Substitutions in an antibody Fv against a ribonuclease H-like protein

The target is the 14.7 kDa ribonuclease H-like protein from Jeotgalibaca, or possibly one domain of it: MIRVFIDGAANPKKQQSGIGAVLIDNGQQLQLSKSLTDYYDNHETELIALQYVLDYLLESNKQDELIFCHSDSKMLVDAVNKRYSRKENHMKHLNLILTSLKKFSQFYLKWVPERDNRGADQLARVALNK

The starting Fv, numbered sequentially along each chain, is: VH: EVQLVQSGPELKKPGASVKVSCKASGYTFTKSYLNWVRQAPGQGLEWMGWIKPGKGKTTYADDFKGRFVFSLDTSVSTAYLQISSLKAEDTAVYYCERMHKESNWGQGTLVTVSS VL: DIQVTQSPSSLSASVGDRVTITCITSTDPLGFFNWYQQKPGKVPKLLISGDVILQPGVPSRFSGSGSGTDFTLTISSLQPEDVATYYCLQLDVDQFTFGQGTKVEIK

Every structure and binding effect described here comes from a computer prediction, and none has been measured.

Does light-chain p.Phe32Leu, together with light-chain p.Leu91Phe, tend to improve or spoil predicted binding? It tends to spoil it. Light-chain Phe32, in CDR-L1, lies against five target strand residues: Phe68, His70, Tyr108, Leu109 and Lys110. The smaller leucine reaches only Tyr108 and Lys110. In CDR-L3, the new Phe91 presses on target Phe68 and Tyr108, which leucine only grazed, but light-chain Leu30 and Ile53 lose contacts. Adding a ring at 91 apparently cannot make up for removing one at 32, although the two effects are not separated. The parent sequence, meaning the best design so far, stays.

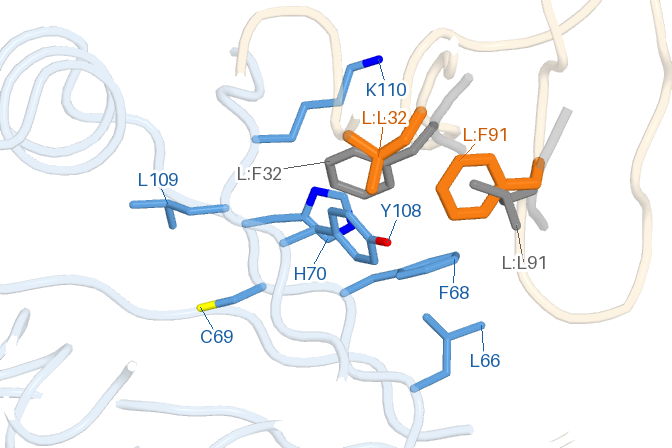
Light-chain p.Phe32Leu and p.Leu91Phe near target Phe68, His70, Tyr108 and Lys110, with old side chains gray, new ones orange and target residues blue. Only one of the repeated predictions is pictured each time, with dashes for its possible hydrogen bonds; the text goes by what most predictions agree on, which may be fewer bonds.

Is heavy-chain p.Lys31Gln with light-chain p.Leu30Arg a predicted gain, loss or wash? A loss. In CDR-H1, glutamine rests against target Asp64 as lysine did, though without a positive charge to complement it. In CDR-L1, Arg30 keeps contact with target Phe5 and His70 and adds a salt bridge to Asp116, but gives up the backbone hydrogen bond to Arg3. Placing one arginine near another may offset the new bridge. Neither substitution is kept.

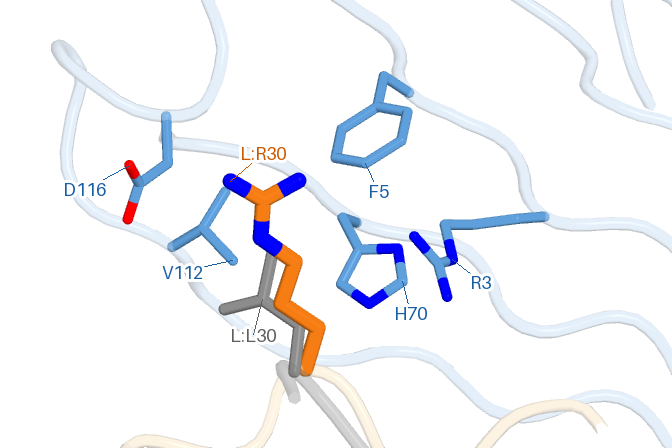
Light-chain p.Leu30Arg with target Arg3, Phe5, His70 and Asp116.

Is the mutant with heavy-chain p.Tyr33Arg and light-chain p.Asp51Gln predicted to hold the target more tightly? Seemingly not; its grip stays similar. Heavy-chain Tyr33, in CDR-H1, both touches and hydrogen-bonds to target Glu65 and Met1, the latter through Met1's backbone. Arginine trades all this for a salt bridge to Glu65. In CDR-L2, glutamine forfeits the salt bridge that Asp51 makes with target Lys110. Elsewhere, heavy-chain Lys52 pairs with target Glu65 and light-chain Asn34 bonds to target Tyr108. Gains and losses plausibly cancel, and the parent sequence stands.

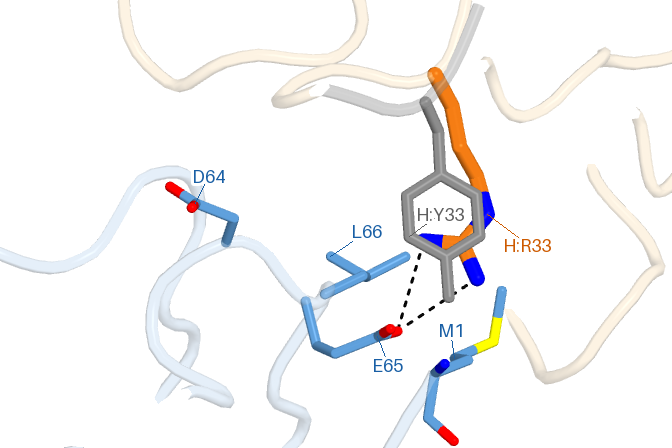
Heavy-chain p.Tyr33Arg with target Met1, Asp64, Glu65 and Leu66.

Would light-chain p.Phe32Asp plus p.Gly50Arg be expected to bind better or worse than the parent sequence? Far worse. The mutant cannot be placed on the target with confidence, so its contacts are unknown. Aspartate puts a small, charged group where a ring covered a largely aromatic surface, and burying such a charge is costly. Arginine adds bulk and charge in CDR-L2, where glycine just skirts target Tyr108. Either could be responsible, and both are dropped.

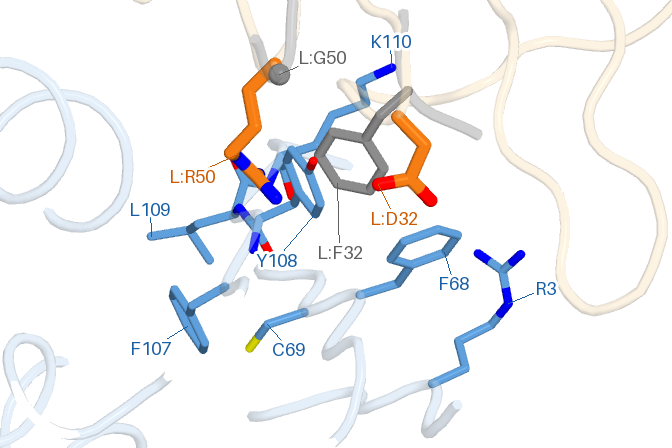
Light-chain p.Phe32Asp and p.Gly50Arg, laid onto the parent sequence's pose, near target Phe68, Tyr108 and Lys110.

Do heavy-chain p.Lys101Glu and light-chain p.Asp51Arg tend to help or harm modelled binding? They harm it greatly, and again no reliable arrangement of the complex emerges. Heavy-chain Lys101, in CDR-H3, hydrogen-bonds to the backbone of target Lys102 and Phe104, where a helix ends. Exposed carbonyls at such a helix end welcome a positive donor, and glutamate is the opposite. Meanwhile, light-chain Arg51 would face target Lys110 with a like charge. Both reversals look unfavorable, and neither is kept.

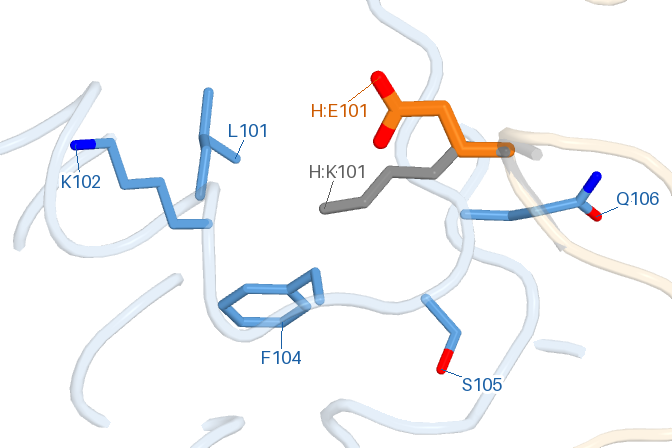
Heavy-chain p.Lys101Glu, laid onto the parent sequence's pose, near target Leu101, Lys102, Phe104 and Ser105.

A quick check on light-chain p.Gly31Ala: gain, loss or wash? A predicted gain. This CDR-L1 residue makes the same backbone hydrogen bond to target Lys110 before and after, and the only addition is that neighboring light-chain Leu30 now leans on target Arg3. The contacts explain little. Alanine restricts the backbone more than glycine, so it may steady the loop that carries Leu30 and Phe32. This mutant becomes the parent sequence.

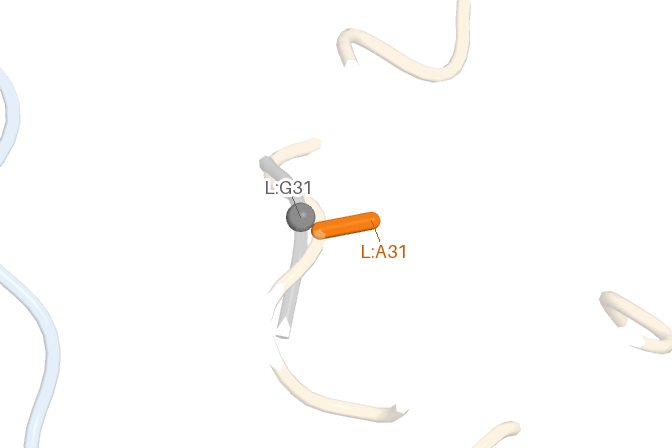
Light-chain p.Gly31Ala, with no target residue near enough to be drawn.

Does heavy-chain p.Tyr33Leu with light-chain p.Val93Ile hold on more tightly in the prediction? Seemingly not; its grip loosens. Heavy-chain Leu33 loses tyrosine's bonds and packing with target Met1 and Glu65 and only brushes Leu66. In CDR-L3, Ile93 extends valine's contact with target Phe68 to Met1 and Arg3, yet the pair still falls short. The earlier arginine at heavy-chain 33 retained a polar link to Glu65 and leucine cannot, which suggests that this link matters. The parent sequence is unchanged.

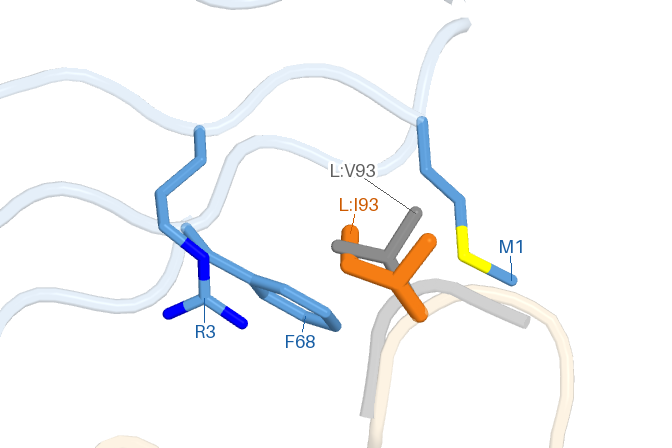
Light-chain p.Val93Ile with target Met1, Arg3 and Phe68.

Would heavy-chain p.Met99His with light-chain p.Leu91Ile bind better or worse than the parent sequence? Better, by prediction. Heavy-chain Met99, in CDR-H3, offers only a backbone hydrogen bond to target Gln106. Histidine instead sits against target Leu66 and hydrogen-bonds to Tyr108, so its flat, polar ring seems to suit a spot that is both greasy and polar. Light-chain Ile91 contacts target Phe68 and Tyr108, as leucine does in the parent sequence. Light-chain Asn34 also gains a bond to target Tyr108, and heavy-chain Lys101 one to the backbone of target Leu101, while light-chain Leu30 and Phe96 each shed a contact. Both substitutions are carried forward.

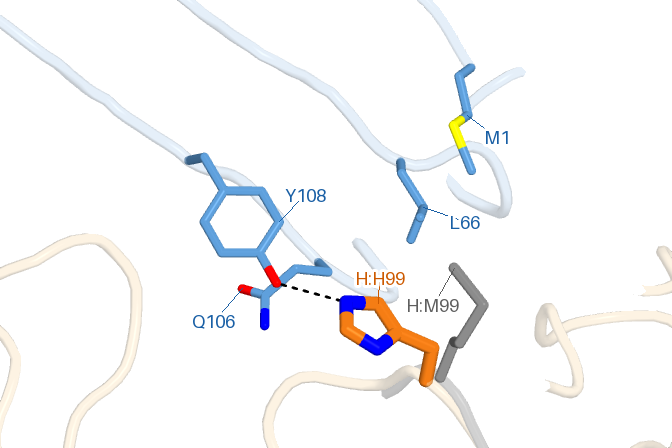
Heavy-chain p.Met99His with target Leu66, Gln106 and Tyr108.

Does the reversion light-chain p.Ile91Leu tend to improve or spoil predicted binding? It seems to do neither. Both side chains fit against target Phe68 and Tyr108, so the branching of this hydrophobic residue appears unimportant. Because this mutant differs from the previous parent sequence only by heavy-chain His99, it points to histidine as the source of the preceding gain. Light-chain Ile91 stays.

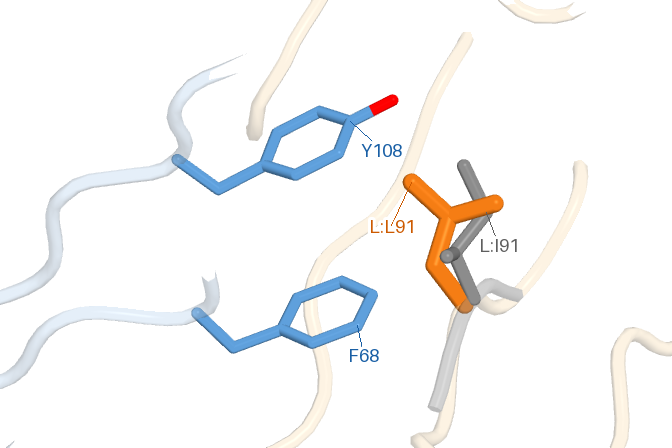
Light-chain p.Ile91Leu with target Phe68 and Tyr108.

Does heavy-chain p.His99Ser with light-chain p.Ser49Arg compute as a gain, a loss or a wash? A loss. Heavy-chain Ser99 bonds to target Gln106 but gives up Leu66 and Tyr108. Light-chain 49, a framework position previously in faint contact, now lays its arginine on target Tyr108 and bonds to the backbone of Phe107. Light-chain Asn34 loses its bond to target Tyr108, and light-chain Ile53 leaves target Asn81. The result fits a preference for histidine at heavy-chain 99, though the arginine may share the blame. Neither is adopted.

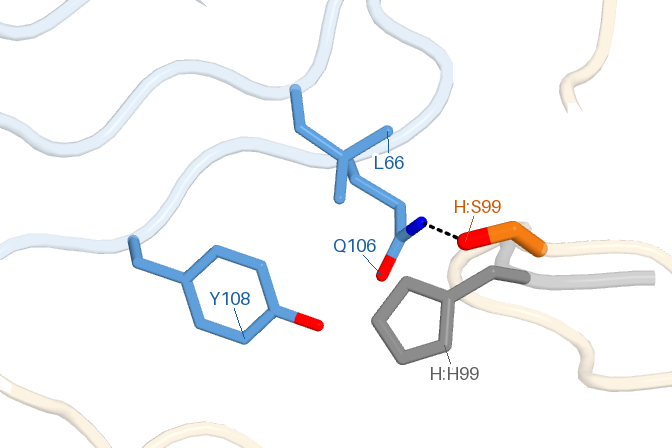
Heavy-chain p.His99Ser with target Leu66, Gln106 and Tyr108.

Is the light-chain p.Gly50Tyr mutant expected to grip the target more firmly? Seemingly not; its grip loosens greatly. Tyrosine packs against target Tyr108, which glycine hardly reaches, and light-chain Leu30 and Val93 pick up contacts. However, heavy-chain Lys31, Tyr33 and His99 lose interactions with target Ser105, Glu65 and Leu66, respectively. The ring may act as a wedge that shifts the heavy chain, or the loop may need glycine's backbone freedom. Either reading also fits the earlier mutant with arginine here. Glycine stays.

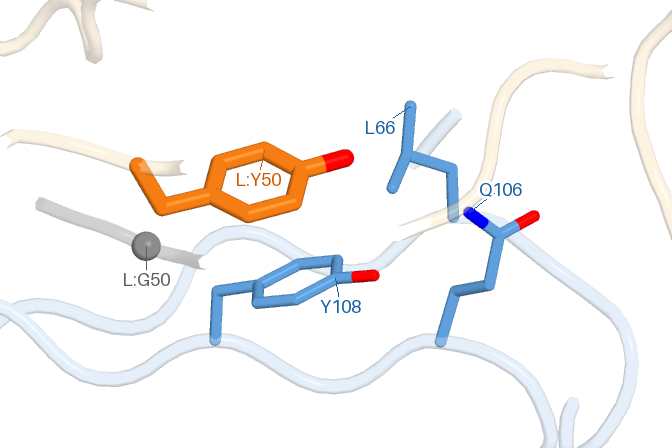
Light-chain p.Gly50Tyr with target Leu66, Gln106 and Tyr108.

Would heavy-chain p.Lys101Val plus light-chain p.Ser49Val be predicted to bind better or worse than the parent sequence? Far worse. Heavy-chain Val101 keeps the backbone-to-backbone bond with target Ser105 and touches Gln106, but has no amino group for the backbone of Leu101, Lys102 and Phe104. Light-chain Val49 adds packing on target Tyr108. As with glutamate at heavy-chain 101, losing the helix cap is a likely cause, although neither replacement is tested alone. The pair is discarded.

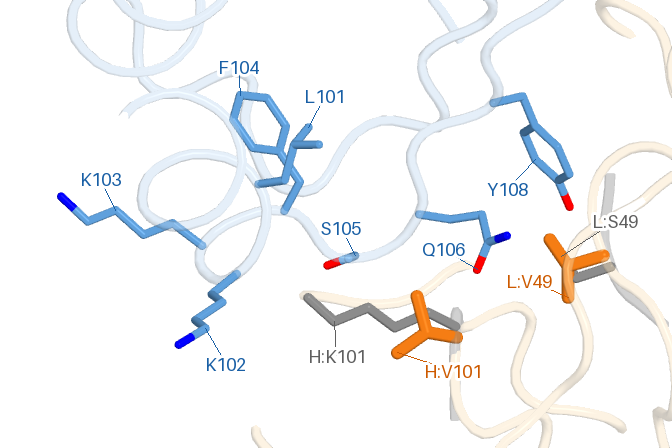
Heavy-chain p.Lys101Val and light-chain p.Ser49Val with target Leu101, Lys102, Phe104, Ser105, Gln106 and Tyr108.

Do light-chain p.Asn34Pro and p.Asp51Thr tend to improve or spoil binding in the prediction? They spoil it badly. Asn34, in CDR-L1, loses its hydrogen bond to target Tyr108, and Asp51 its salt bridge to target Lys110; neither replacement keeps a stable contact. An earlier mutant gave up that bridge with no net loss, though alongside another substitution. Suspicion therefore leans toward proline, which lacks a backbone NH and may distort the strand following light-chain Phe32. The parent sequence is retained.

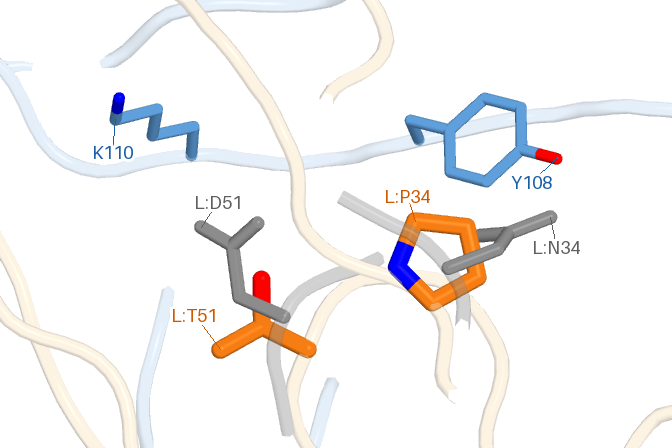
Light-chain p.Asn34Pro and p.Asp51Thr with target Tyr108 and Lys110.

What is the prediction for light-chain p.Phe32Trp: gain, loss or wash? A large loss. Tryptophan touches the same five target residues as phenylalanine and even adds a hydrogen bond to the backbone of Leu109. Light-chain Leu30 loses its packing on target Arg3, and light-chain Asn34 its bond to target Tyr108, but these changes hardly account for so large a drop. The bigger ring may crowd a site that phenylalanine already fills. Phe32 stays.

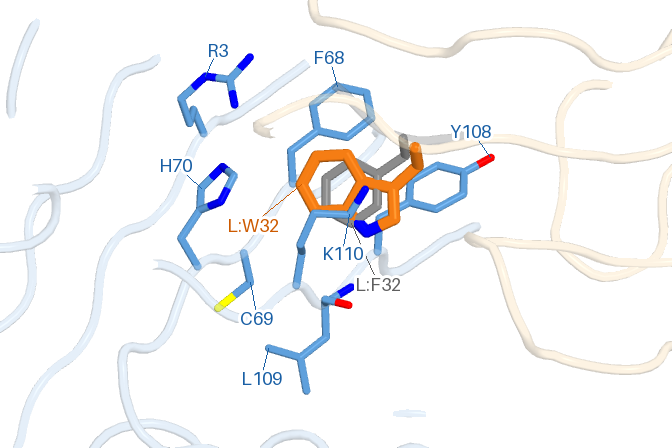
Light-chain p.Phe32Trp with target Phe68, His70, Tyr108, Leu109 and Lys110.

Does the mutant with heavy-chain p.Trp50Val and p.Lys52Phe hold on to the target more tightly? Seemingly yes, according to the prediction. Both positions are in CDR-H2. Valine largely gives up tryptophan's contact with target Met1, while phenylalanine settles against target Asp64, which lysine scarcely met. Heavy-chain Lys31 trades its backbone bond to target Ser105 for a salt bridge with Asp64, and heavy-chain Lys55 forms one with target Glu65. Redistributing the bulk may seat these loops better against the target's acidic loop, but neither substitution can be credited alone. Both are kept.

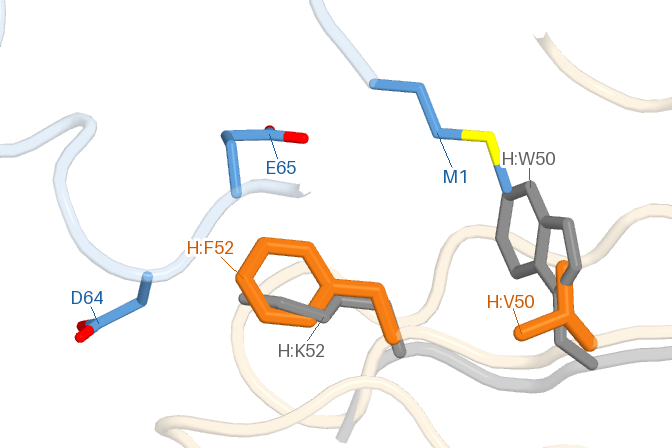
Heavy-chain p.Trp50Val and p.Lys52Phe with target Met1, Asp64 and Glu65.

This mutant is the best design overall, with a confidently modelled interface and predicted binding far better than that of the starting Fv. It carries heavy-chain p.Trp50Val, p.Lys52Phe and p.Met99His, and light-chain p.Gly31Ala and p.Leu91Ile.

Its sequence is: VH: EVQLVQSGPELKKPGASVKVSCKASGYTFTKSYLNWVRQAPGQGLEWMGVIFPGKGKTTYADDFKGRFVFSLDTSVSTAYLQISSLKAEDTAVYYCERHHKESNWGQGTLVTVSS VL: DIQVTQSPSSLSASVGDRVTITCITSTDPLAFFNWYQQKPGKVPKLLISGDVILQPGVPSRFSGSGSGTDFTLTISSLQPEDVATYYCLQIDVDQFTFGQGTKVEIK

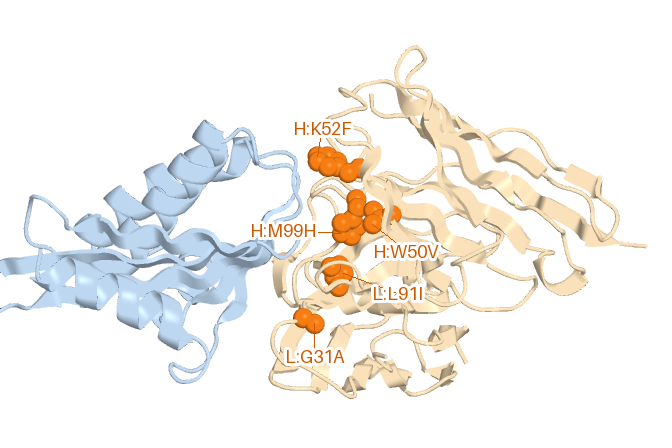
The whole final complex, with the target pale blue, the Fv pale orange and the side chains that differ from the start as orange spheres.

What, then, does this target want from a binder? On the target's strand surface around Phe68, His70 and Tyr108, the predictions favor a close fit: phenylalanine at light-chain 32, leucine or isoleucine at 91, alanine over glycine at 31, and glycine at 50. At target Tyr108 and Leu66 they favor the polar ring of heavy-chain His99, supported by light-chain Asn34. The target's helix end at Leu101 to Phe104 appears to need a long, positive hydrogen-bond donor, supplied by heavy-chain Lys101.

Around the edges, the predictions favor complementary charge. Heavy-chain Lys31 and Lys55 meet target Asp64 and Glu65, helped by a polar partner for Glu65 at heavy-chain 33 and by the heavy-chain Val50 and Phe52 pair. Light-chain Asp92 and Asp51 meet target Arg3 and Lys110, though the latter bridge may be dispensable.

The predictions argue most directly against tryptophan at light-chain 32 and bulk at light-chain 50. From paired substitutions, they also caution against shrinking or charging light-chain 32, removing heavy-chain Lys101, and placing proline at light-chain 34 or a positive charge at light-chain 51. A new contact is a poor guide by itself, since several mutants gain one and are still predicted to bind less well.